Engineer: The target is the FeoA domain protein from Clostridium baratii.

Target sequence: MELINLKPGEHGIIDSIKGDSKLTKRLLALGCIEGTEIIMKMAAPLGDPLIINFRGFDLAIRKKDAKNIILLA

Starting nanobody sequence: QVQLQESGGGLVQAGDSLRLSCAASGRTFSDLTMGWFRQAPGKEREFVAASSDFTKYADSVKGRFTISRNNAKNTVYLQMNSLKPEDTAVYYCVAEDTSMIVINGGAVPDTYWGQGTQVTVSS

Structure prediction before any mutation:
């Protein structure tokens, strides 16, 4: 299940993060890794970026990057 | 801070084409999602098109409208072909920061709106 399929208010646990190692390193530096719980909060008015919450703070993430975040079923 | 300057609106007849432009200043253009909303009289603002790492269109304009951008000029364009009276509206340029950023305290990324340009399509 991809992160982009969550509705506002829903949450998930990260199963894996696909894509290039640059994205993975940026998320690791923020503590956003496999096993992290994230909450989908909202999308910006043009639909990009998405606003998610994890570890108690909000993060704006591009939709293209969010497509690489896979959640546990 | 981003400033948006729209141009290209006007009065045209059904079937005509019109090209809207929106120049953005104050920031690196590649860090912005640029797009268009419109508001017809007596209706709510509705999404028209967005351009970032992908392009998205409202169903009502697919195949007729094309969004494009020129990063060297910091300008986004909306090419509107086969215009219909239903396309009559004030068209707003919109910009949003698409960088991956931490927003502590619950703030959302800044969204910037232009003043709007009138497009009127007569039958």
């Amino acid at each position: 299940m991809e992160l982009i399929n969550l509705k506002p208010g829903e949450h998930g646990i990260i199963d894996s993060i696909k894509g290039d190692s640059k994205l993975t390193k940026r998320l690791l530096a923020l503590g956003c890794i496999e096993g992290t719980e994230i909450i989908m909060k909202m999308a910006a008015p043009l639909g990009d970026p998405l606003i998610i919450n994890f570890r108690g703070f909000d993060l704006a993430i591009r939709k293209k990057d969010a497509k690489n975040i896979i959640l546990l079923a | 801070q981003v400033q948006l300057q729209e141009s290209g609106g006007g009065l045209v007849q059904a079937g005509d084409s019109l090209r809207l432009s929106c120049a953005a200043s104050g920031r690196t253009f590649s860090d912005l999602t640029m797009g268009w909303f419109r508001q017809a009289p007596g209706k709510e603002r509705e999404f028209v098109a967005a351009s970032s790492d992908f392009t998205k269109y409202a169903d009502s304009v697919k195949g007729r409208f094309t969004i494009s951008r020129n990063n060297a000029k910091n300008t986004v364009y909306l090419q509107m072909n086969s215009l219909k009276p239903e396309d009559t509206a004030v068209y707003y340029c919109v910009a949003e920061d698409t960088s991956m950023i931490v927003i502590n305290g619950g703030a959302v990324p800044d969204t910037y709106w232009g003043q709007g340009t009138q497009v009127t399509v007569s039958s």

Analyst: Every complex here is a computed model, and every binding outcome is a prediction rather than a measurement.

Engineer: Does Met34→Ser + Ile101→Phe make the binder stick better to the target?

Analyst: No, predicted binding is worse. The mutations shorten a CDR1 side chain and put an aromatic ring in CDR3. Neither this variant nor the starting design can be placed reliably on the target, so contacts cannot explain the difference. The starting design stays.

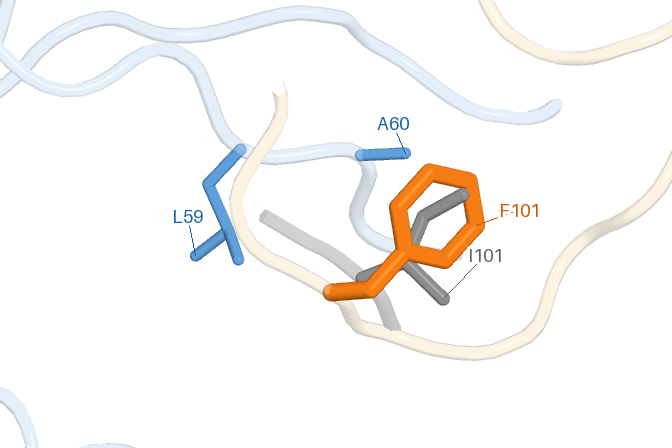
Ile101→Phe with target Leu59 and Ala60, showing the old side chain in gray, the new one in orange and target residues in blue. The close-ups each come from a single predicted structure, whose polar contacts are dashed; the text follows the consensus of the predictions, so the two can differ.

Engineer: How does binding shift, if at all, with Glu96→Gln + Gly105→Asn?

Analyst: It shifts upward in the prediction, making this the best design so far. The binder now has a defined position, with Gln96 in CDR3 against target Ala44 and Pro49, while Asn105 makes no consistent contact. Removing a charge beside that nonpolar patch plausibly helps, though the mutations' effects cannot be separated.

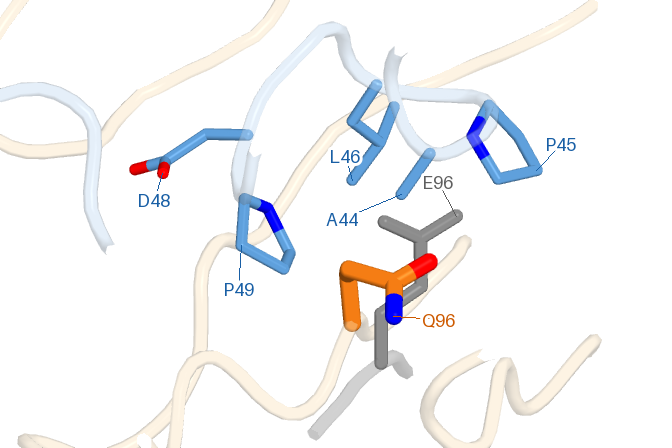
Glu96→Gln with target Ala44, Leu46 and Pro49.

Engineer: With Thr98→Ser + Asn104→Pro added, would the binder hold on more firmly?

Analyst: Yes, more firmly as modeled, and both CDR3 mutations carry forward. Thr98 touches target Asp48 and Pro49 and hydrogen-bonds to Arg62, whereas Ser98 simply rests against Arg62. Position 104, previously unengaged, now grazes target Asp58. Binder Ser30 gains a backbone hydrogen bond to Arg62, while binder Thr33 loses its bond to Asp48. That exchange does not clearly explain the gain, although proline may stiffen the loop.

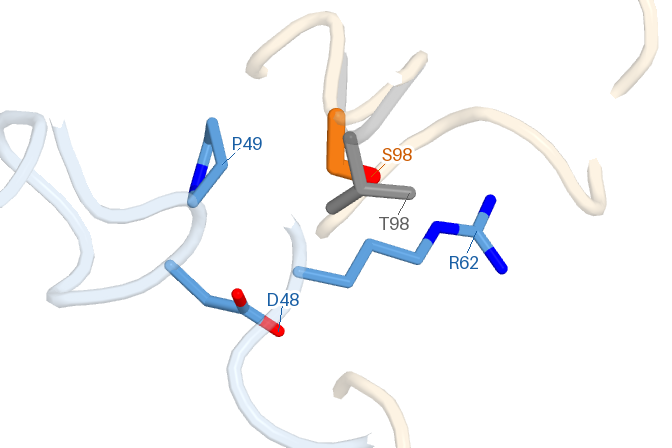
Thr98→Ser with target Asp48, Pro49 and Arg62.

Engineer: Is Asp53→Tyr + Met100→Val predicted to be the better binder?

Analyst: No, it is predicted far worse and is dropped. In CDR2, Tyr53 touches target Lys64 and Lys67 but forfeits aspartate's salt bridge to Lys64. In CDR3, Met100 reaches target Leu23, Arg26, Leu27, Leu59 and Ile61, of which the shorter valine keeps only Leu59 and Ile61. Either loss could matter.

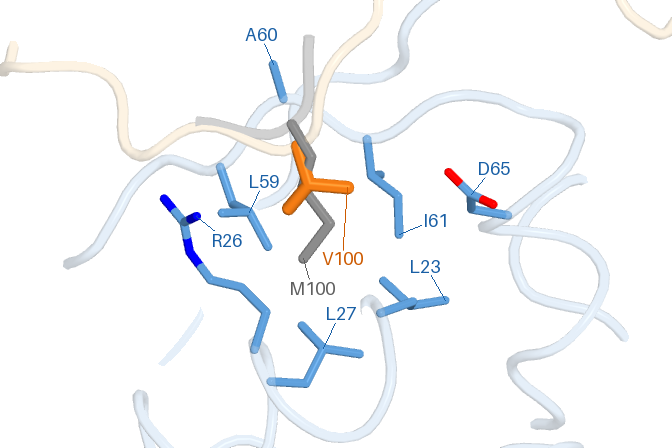
Met100→Val with target Leu23, Arg26, Leu27, Leu59 and Ile61.

Engineer: Does Gln96→Lys + Val102→Ile improve binding?

Analyst: No, computed binding is far worse, so neither stays. Beforehand, Gln96 lies against target Ala44, Leu46 and Pro49, and Val102 against target Leu30. Afterward, the binder has no reliable placement. Since Glu96 also belongs to lower-ranked designs, this patch may disfavor either charge, but Ile102 could share the blame.

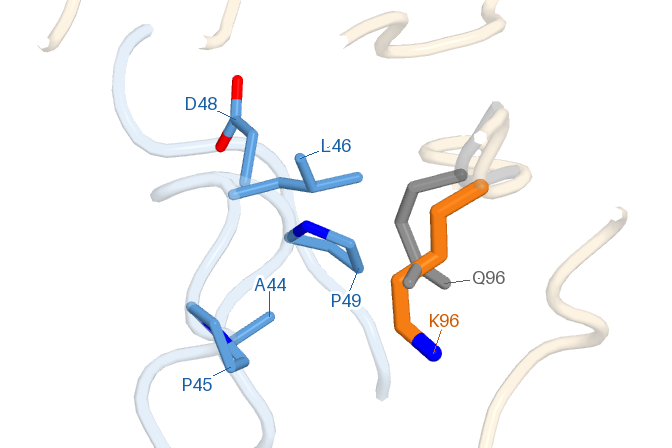
Gln96→Lys with target Ala44, Leu46 and Pro49.

Engineer: Which way does binding move with Phe54→Tyr?

Analyst: Predicted binding moves up, and Tyr54 joins the best design so far. Phenylalanine at this CDR2 position contacts target Lys63, while tyrosine also reaches Lys64 and Lys67. Binder Thr33 gains a hydrogen bond to the target's Asp48 backbone. Tyrosine probably suits these helical lysines because its ring can lie along their hydrocarbon stems while its hydroxyl tolerates polar surroundings.

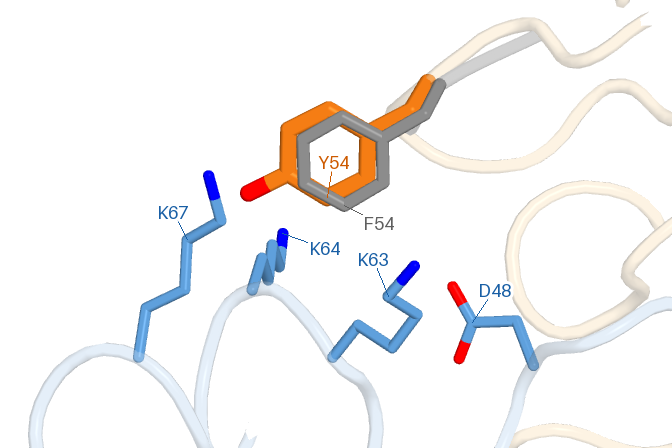
Phe54→Tyr with target Lys63, Lys64 and Lys67.

Engineer: Would Asp53→Leu + Met100→Ile give a firmer hold?

Analyst: No, the expected hold is far weaker, and both are discarded. The model no longer settles on a binding position. Leucine cannot form Asp53's salt bridge to target Lys64, and branched isoleucine may fit poorly where flexible Met100 reaches among the target's leucines.

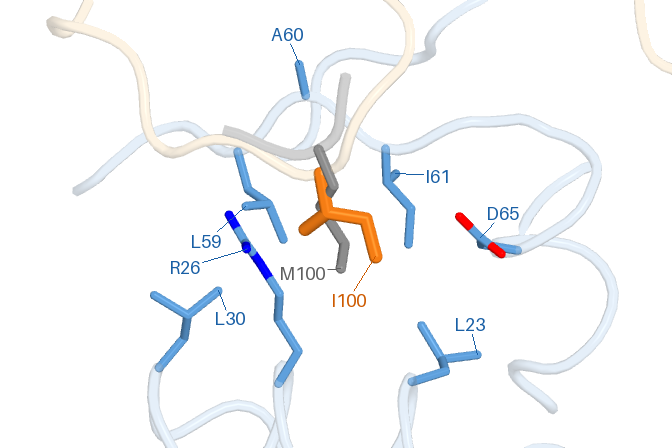
Met100→Ile with target Leu23, Arg26, Leu59 and Ile61.

Engineer: Is Asp53→Gly + Ile101→Tyr predicted to bind better?

Analyst: No, it is predicted far worse and is set aside. Tyr101 preserves isoleucine's backbone hydrogen bond with target Ala60 and adds packing there. Gly53 loses the salt bridge, however, and binder Ser52 and Tyr54 lose packing against target Asp48 and Lys64, respectively. This suggests Asp53 matters, though it never changes alone.

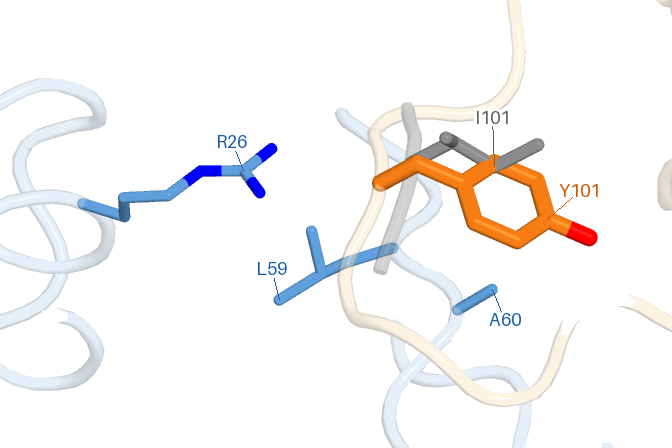
Ile101→Tyr with target Arg26, Leu59 and Ala60.

Engineer: Does Ser99→Arg + Val108→Leu make the binder stick better?

Analyst: Yes, predicted binding improves, and both CDR3 mutations enter the best design so far. Residue 99 only brushes target Ala60 either way. Leu108 keeps valine's contact with target Met42 and extends to Ile51, although binder Val102 eases off target Leu30. Fuller coverage of those hydrophobic strand residues may help, but Arg99 could also contribute.

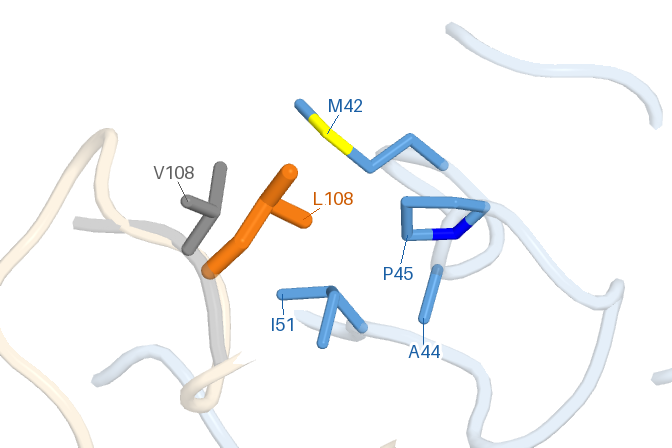
Val108→Leu with target Met42 and Ile51.

Engineer: How does binding shift with Ser30→Ala + Ser98→Phe?

Analyst: It shifts downward in the model, so both serines stay. In the best design so far, each hydrogen-bonds through its backbone to target Arg62. Ala30 in CDR1 disengages, and Phe98 lies against target Asp48, Pro49 and Arg62 without that bond. Binder Asp53 also loses its salt bridge, so the bulky ring may be displacing nearby loops.

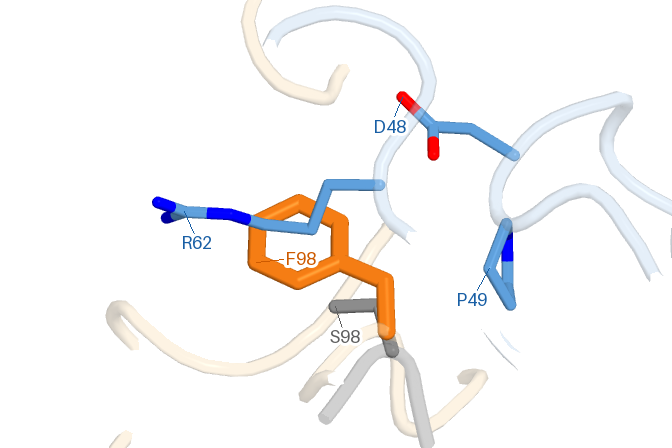
Ser98→Phe with target Asp48, Pro49 and Arg62.

Engineer: Would the binder grip more firmly with Ser98→Val + Thr111→Ala?

Analyst: No, less firmly by prediction, and neither is kept. Like phenylalanine, Val98 touches target Asp48, Pro49 and Arg62 but lacks serine's backbone bond. Ala111 in CDR3 gives up threonine's faint contact with target Pro45. Extra packing at position 98 appears insufficient to offset the losses.

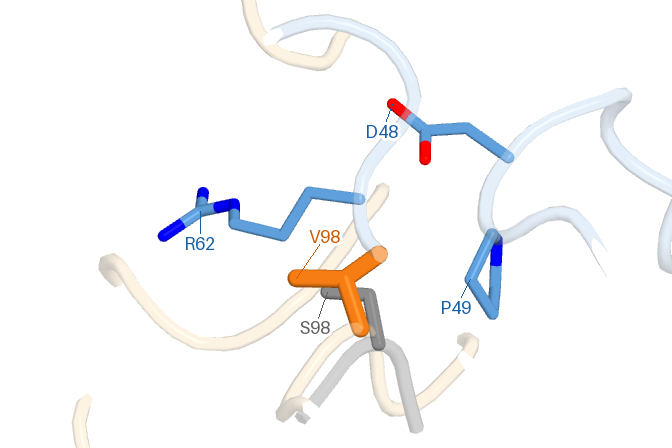
Ser98→Val with target Asp48, Pro49 and Arg62.

Engineer: Is Asp97→Leu predicted to be the better binder?

Analyst: No, it is predicted worse, so Asp97 remains. Either residue only skims target Pro49, but other contacts change. Binder Thr33 and Pro109 gain packing, while Gln96 leaves target Pro49, Ser98 loses its bond to target Arg62, and Leu108 leaves target Ile51. Asp97 may therefore act indirectly, by shaping CDR3.

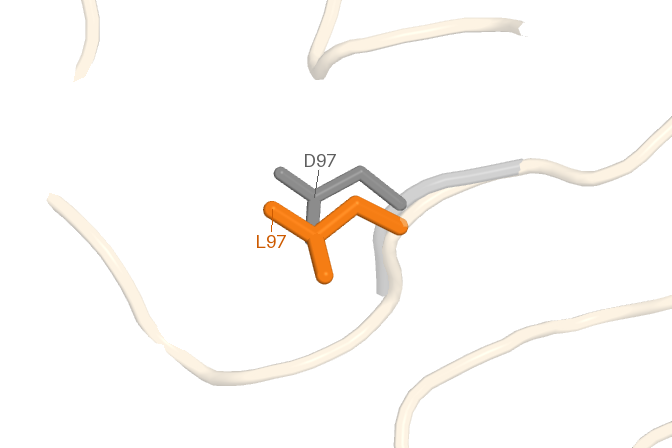
Asp97→Leu, with no target residue near enough to draw.

Engineer: Does Ser98→Thr + Met100→Leu improve binding?

Analyst: No, modeled binding worsens, and both are dropped. Thr98 hydrogen-bonds to target Arg62, but not through the backbone as serine does. Leu100 keeps target Arg26, Leu59 and Ile61 and adds a backbone bond to Arg26, yet misses methionine's contacts with Leu27 and Asp65. Methionine's unbranched reach may fit better, though this trial does not isolate it.

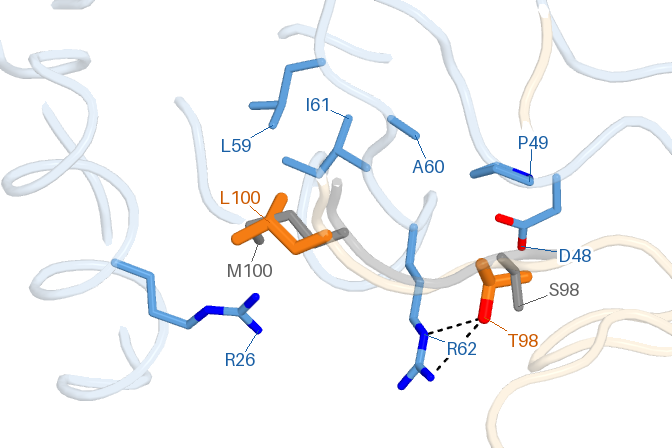
Ser98→Thr + Met100→Leu with target Arg26, Pro49, Leu59, Ile61 and Arg62.

Engineer: What happens to binding with Ala50→Tyr + Ile103→Tyr?

Analyst: Predicted binding falls, so neither carries forward. Tyr50 in CDR2 extends alanine's contact with target Leu46 to Gly47 and Asp48. Tyr103 in CDR3 keeps the backbone bond with target Asp58 but trades packing against Ile51 and Asp58 for Ala60. Binder Asn105, by now hydrogen-bonded to the backbone of target Gly56 and Asp58, loses those bonds. The added bulk may unsettle CDR3 along this strand.

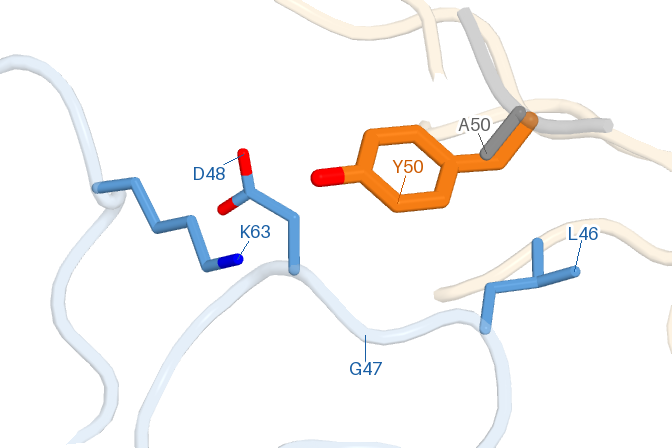
Ala50→Tyr with target Leu46, Gly47 and Asp48.

Engineer: Would Gly35→Asn + Asp97→Ser hold the target more firmly?

Analyst: No, far less firmly in the prediction, and the pair is rejected. Gly35 in CDR1 and Asp97 lightly touch target Leu46 and Pro49, respectively, while the variant has no dependable placement. Asparagine might crowd Leu46, or losing Asp97 might reshape CDR3, but the contacts cannot settle it.

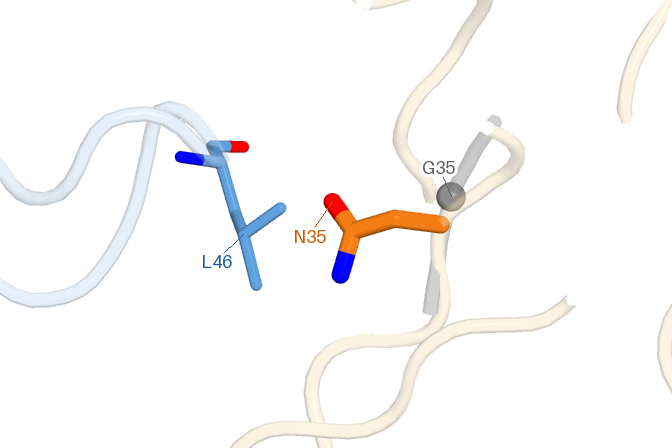
Gly35→Asn with target Leu46.

Engineer: Is Ser52→Asp + Val102→His predicted to bind better?

Analyst: No, it is predicted far worse and is not kept. Ser52 in CDR2 hydrogen-bonds to target Asp48. Asp52 puts a negative charge beside that carboxylate, which is probably costly despite a new salt bridge to target Arg62. His102 leans on target Phe57, which valine only grazes, and binder Asn105 loses its hold on target Asp58, so either mutation may contribute.

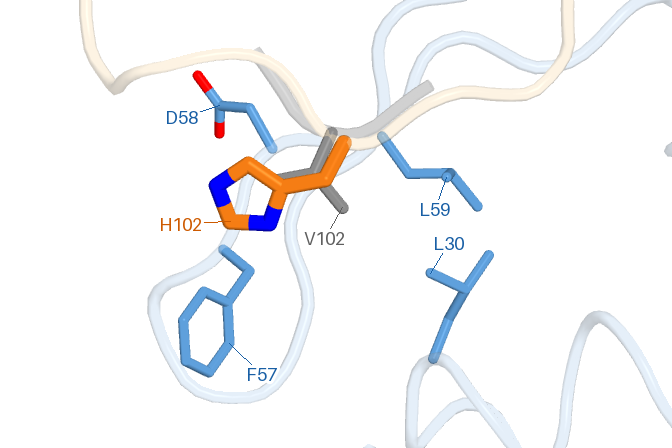
Val102→His with target Leu30, Phe57, Asp58 and Leu59.

Engineer: Which design is best overall?

Analyst: The one carrying Phe54→Tyr + Glu96→Gln + Thr98→Ser + Ser99→Arg + Asn104→Pro + Gly105→Asn + Val108→Leu. It is predicted to bind far better than the start, with a confidently modeled interface.

Final sequence: QVQLQESGGGLVQAGDSLRLSCAASGRTFSDLTMGWFRQAPGKEREFVAASSDYTKYADSVKGRFTISRNNAKNTVYLQMNSLKPEDTAVYYCVAQDSRMIVIPNGALPDTYWGQGTQVTVSS

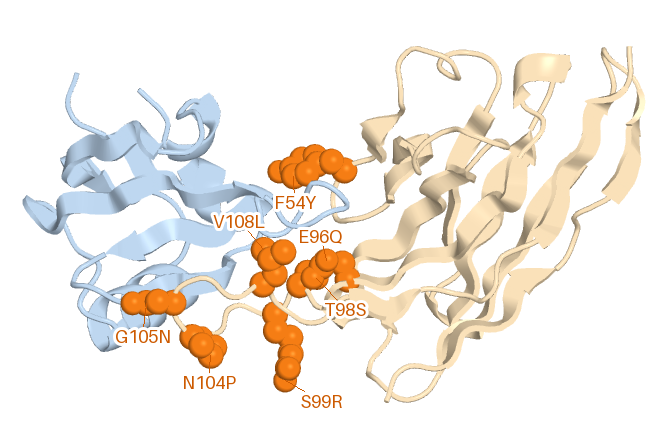
The final complex, with the target pale blue, the binder pale orange and side chains that differ from the start as orange spheres.

Engineer: What does this target want from a binder?

Analyst: The predictions favor a CDR3 that pairs with the target's strand, with the backbones of binder Ile101 and Ile103 bonded to target Ala60 and Asp58, supported by binder Asn105 and Gly106. Hydrophobic side chains flank that pairing: long, flexible Met100 reaches target Leu27, Leu59 and Ile61, while Leu108 covers target Met42 and Ile51.

Target Leu46 nestles among binder Thr33, Ala50, Val94 and the framework's Phe37 and Phe47, with neutral Gln96 and small Ser98 favored nearby. The target's charged residues call for complementary partners: binder Ser52 for Asp48, binder Asp31 and the Ser30 and Ser98 backbones for Arg62, and binder Asp53 and Tyr54 for the helical lysines.

The predictions argue against charge at binder position 96, an acid at 52, branching at 100, larger residues at 35, 50, 98 or 103, and replacing Asp53 or Asp97. Most of that rests on paired mutations, since only Phe54→Tyr and Asp97→Leu stand alone.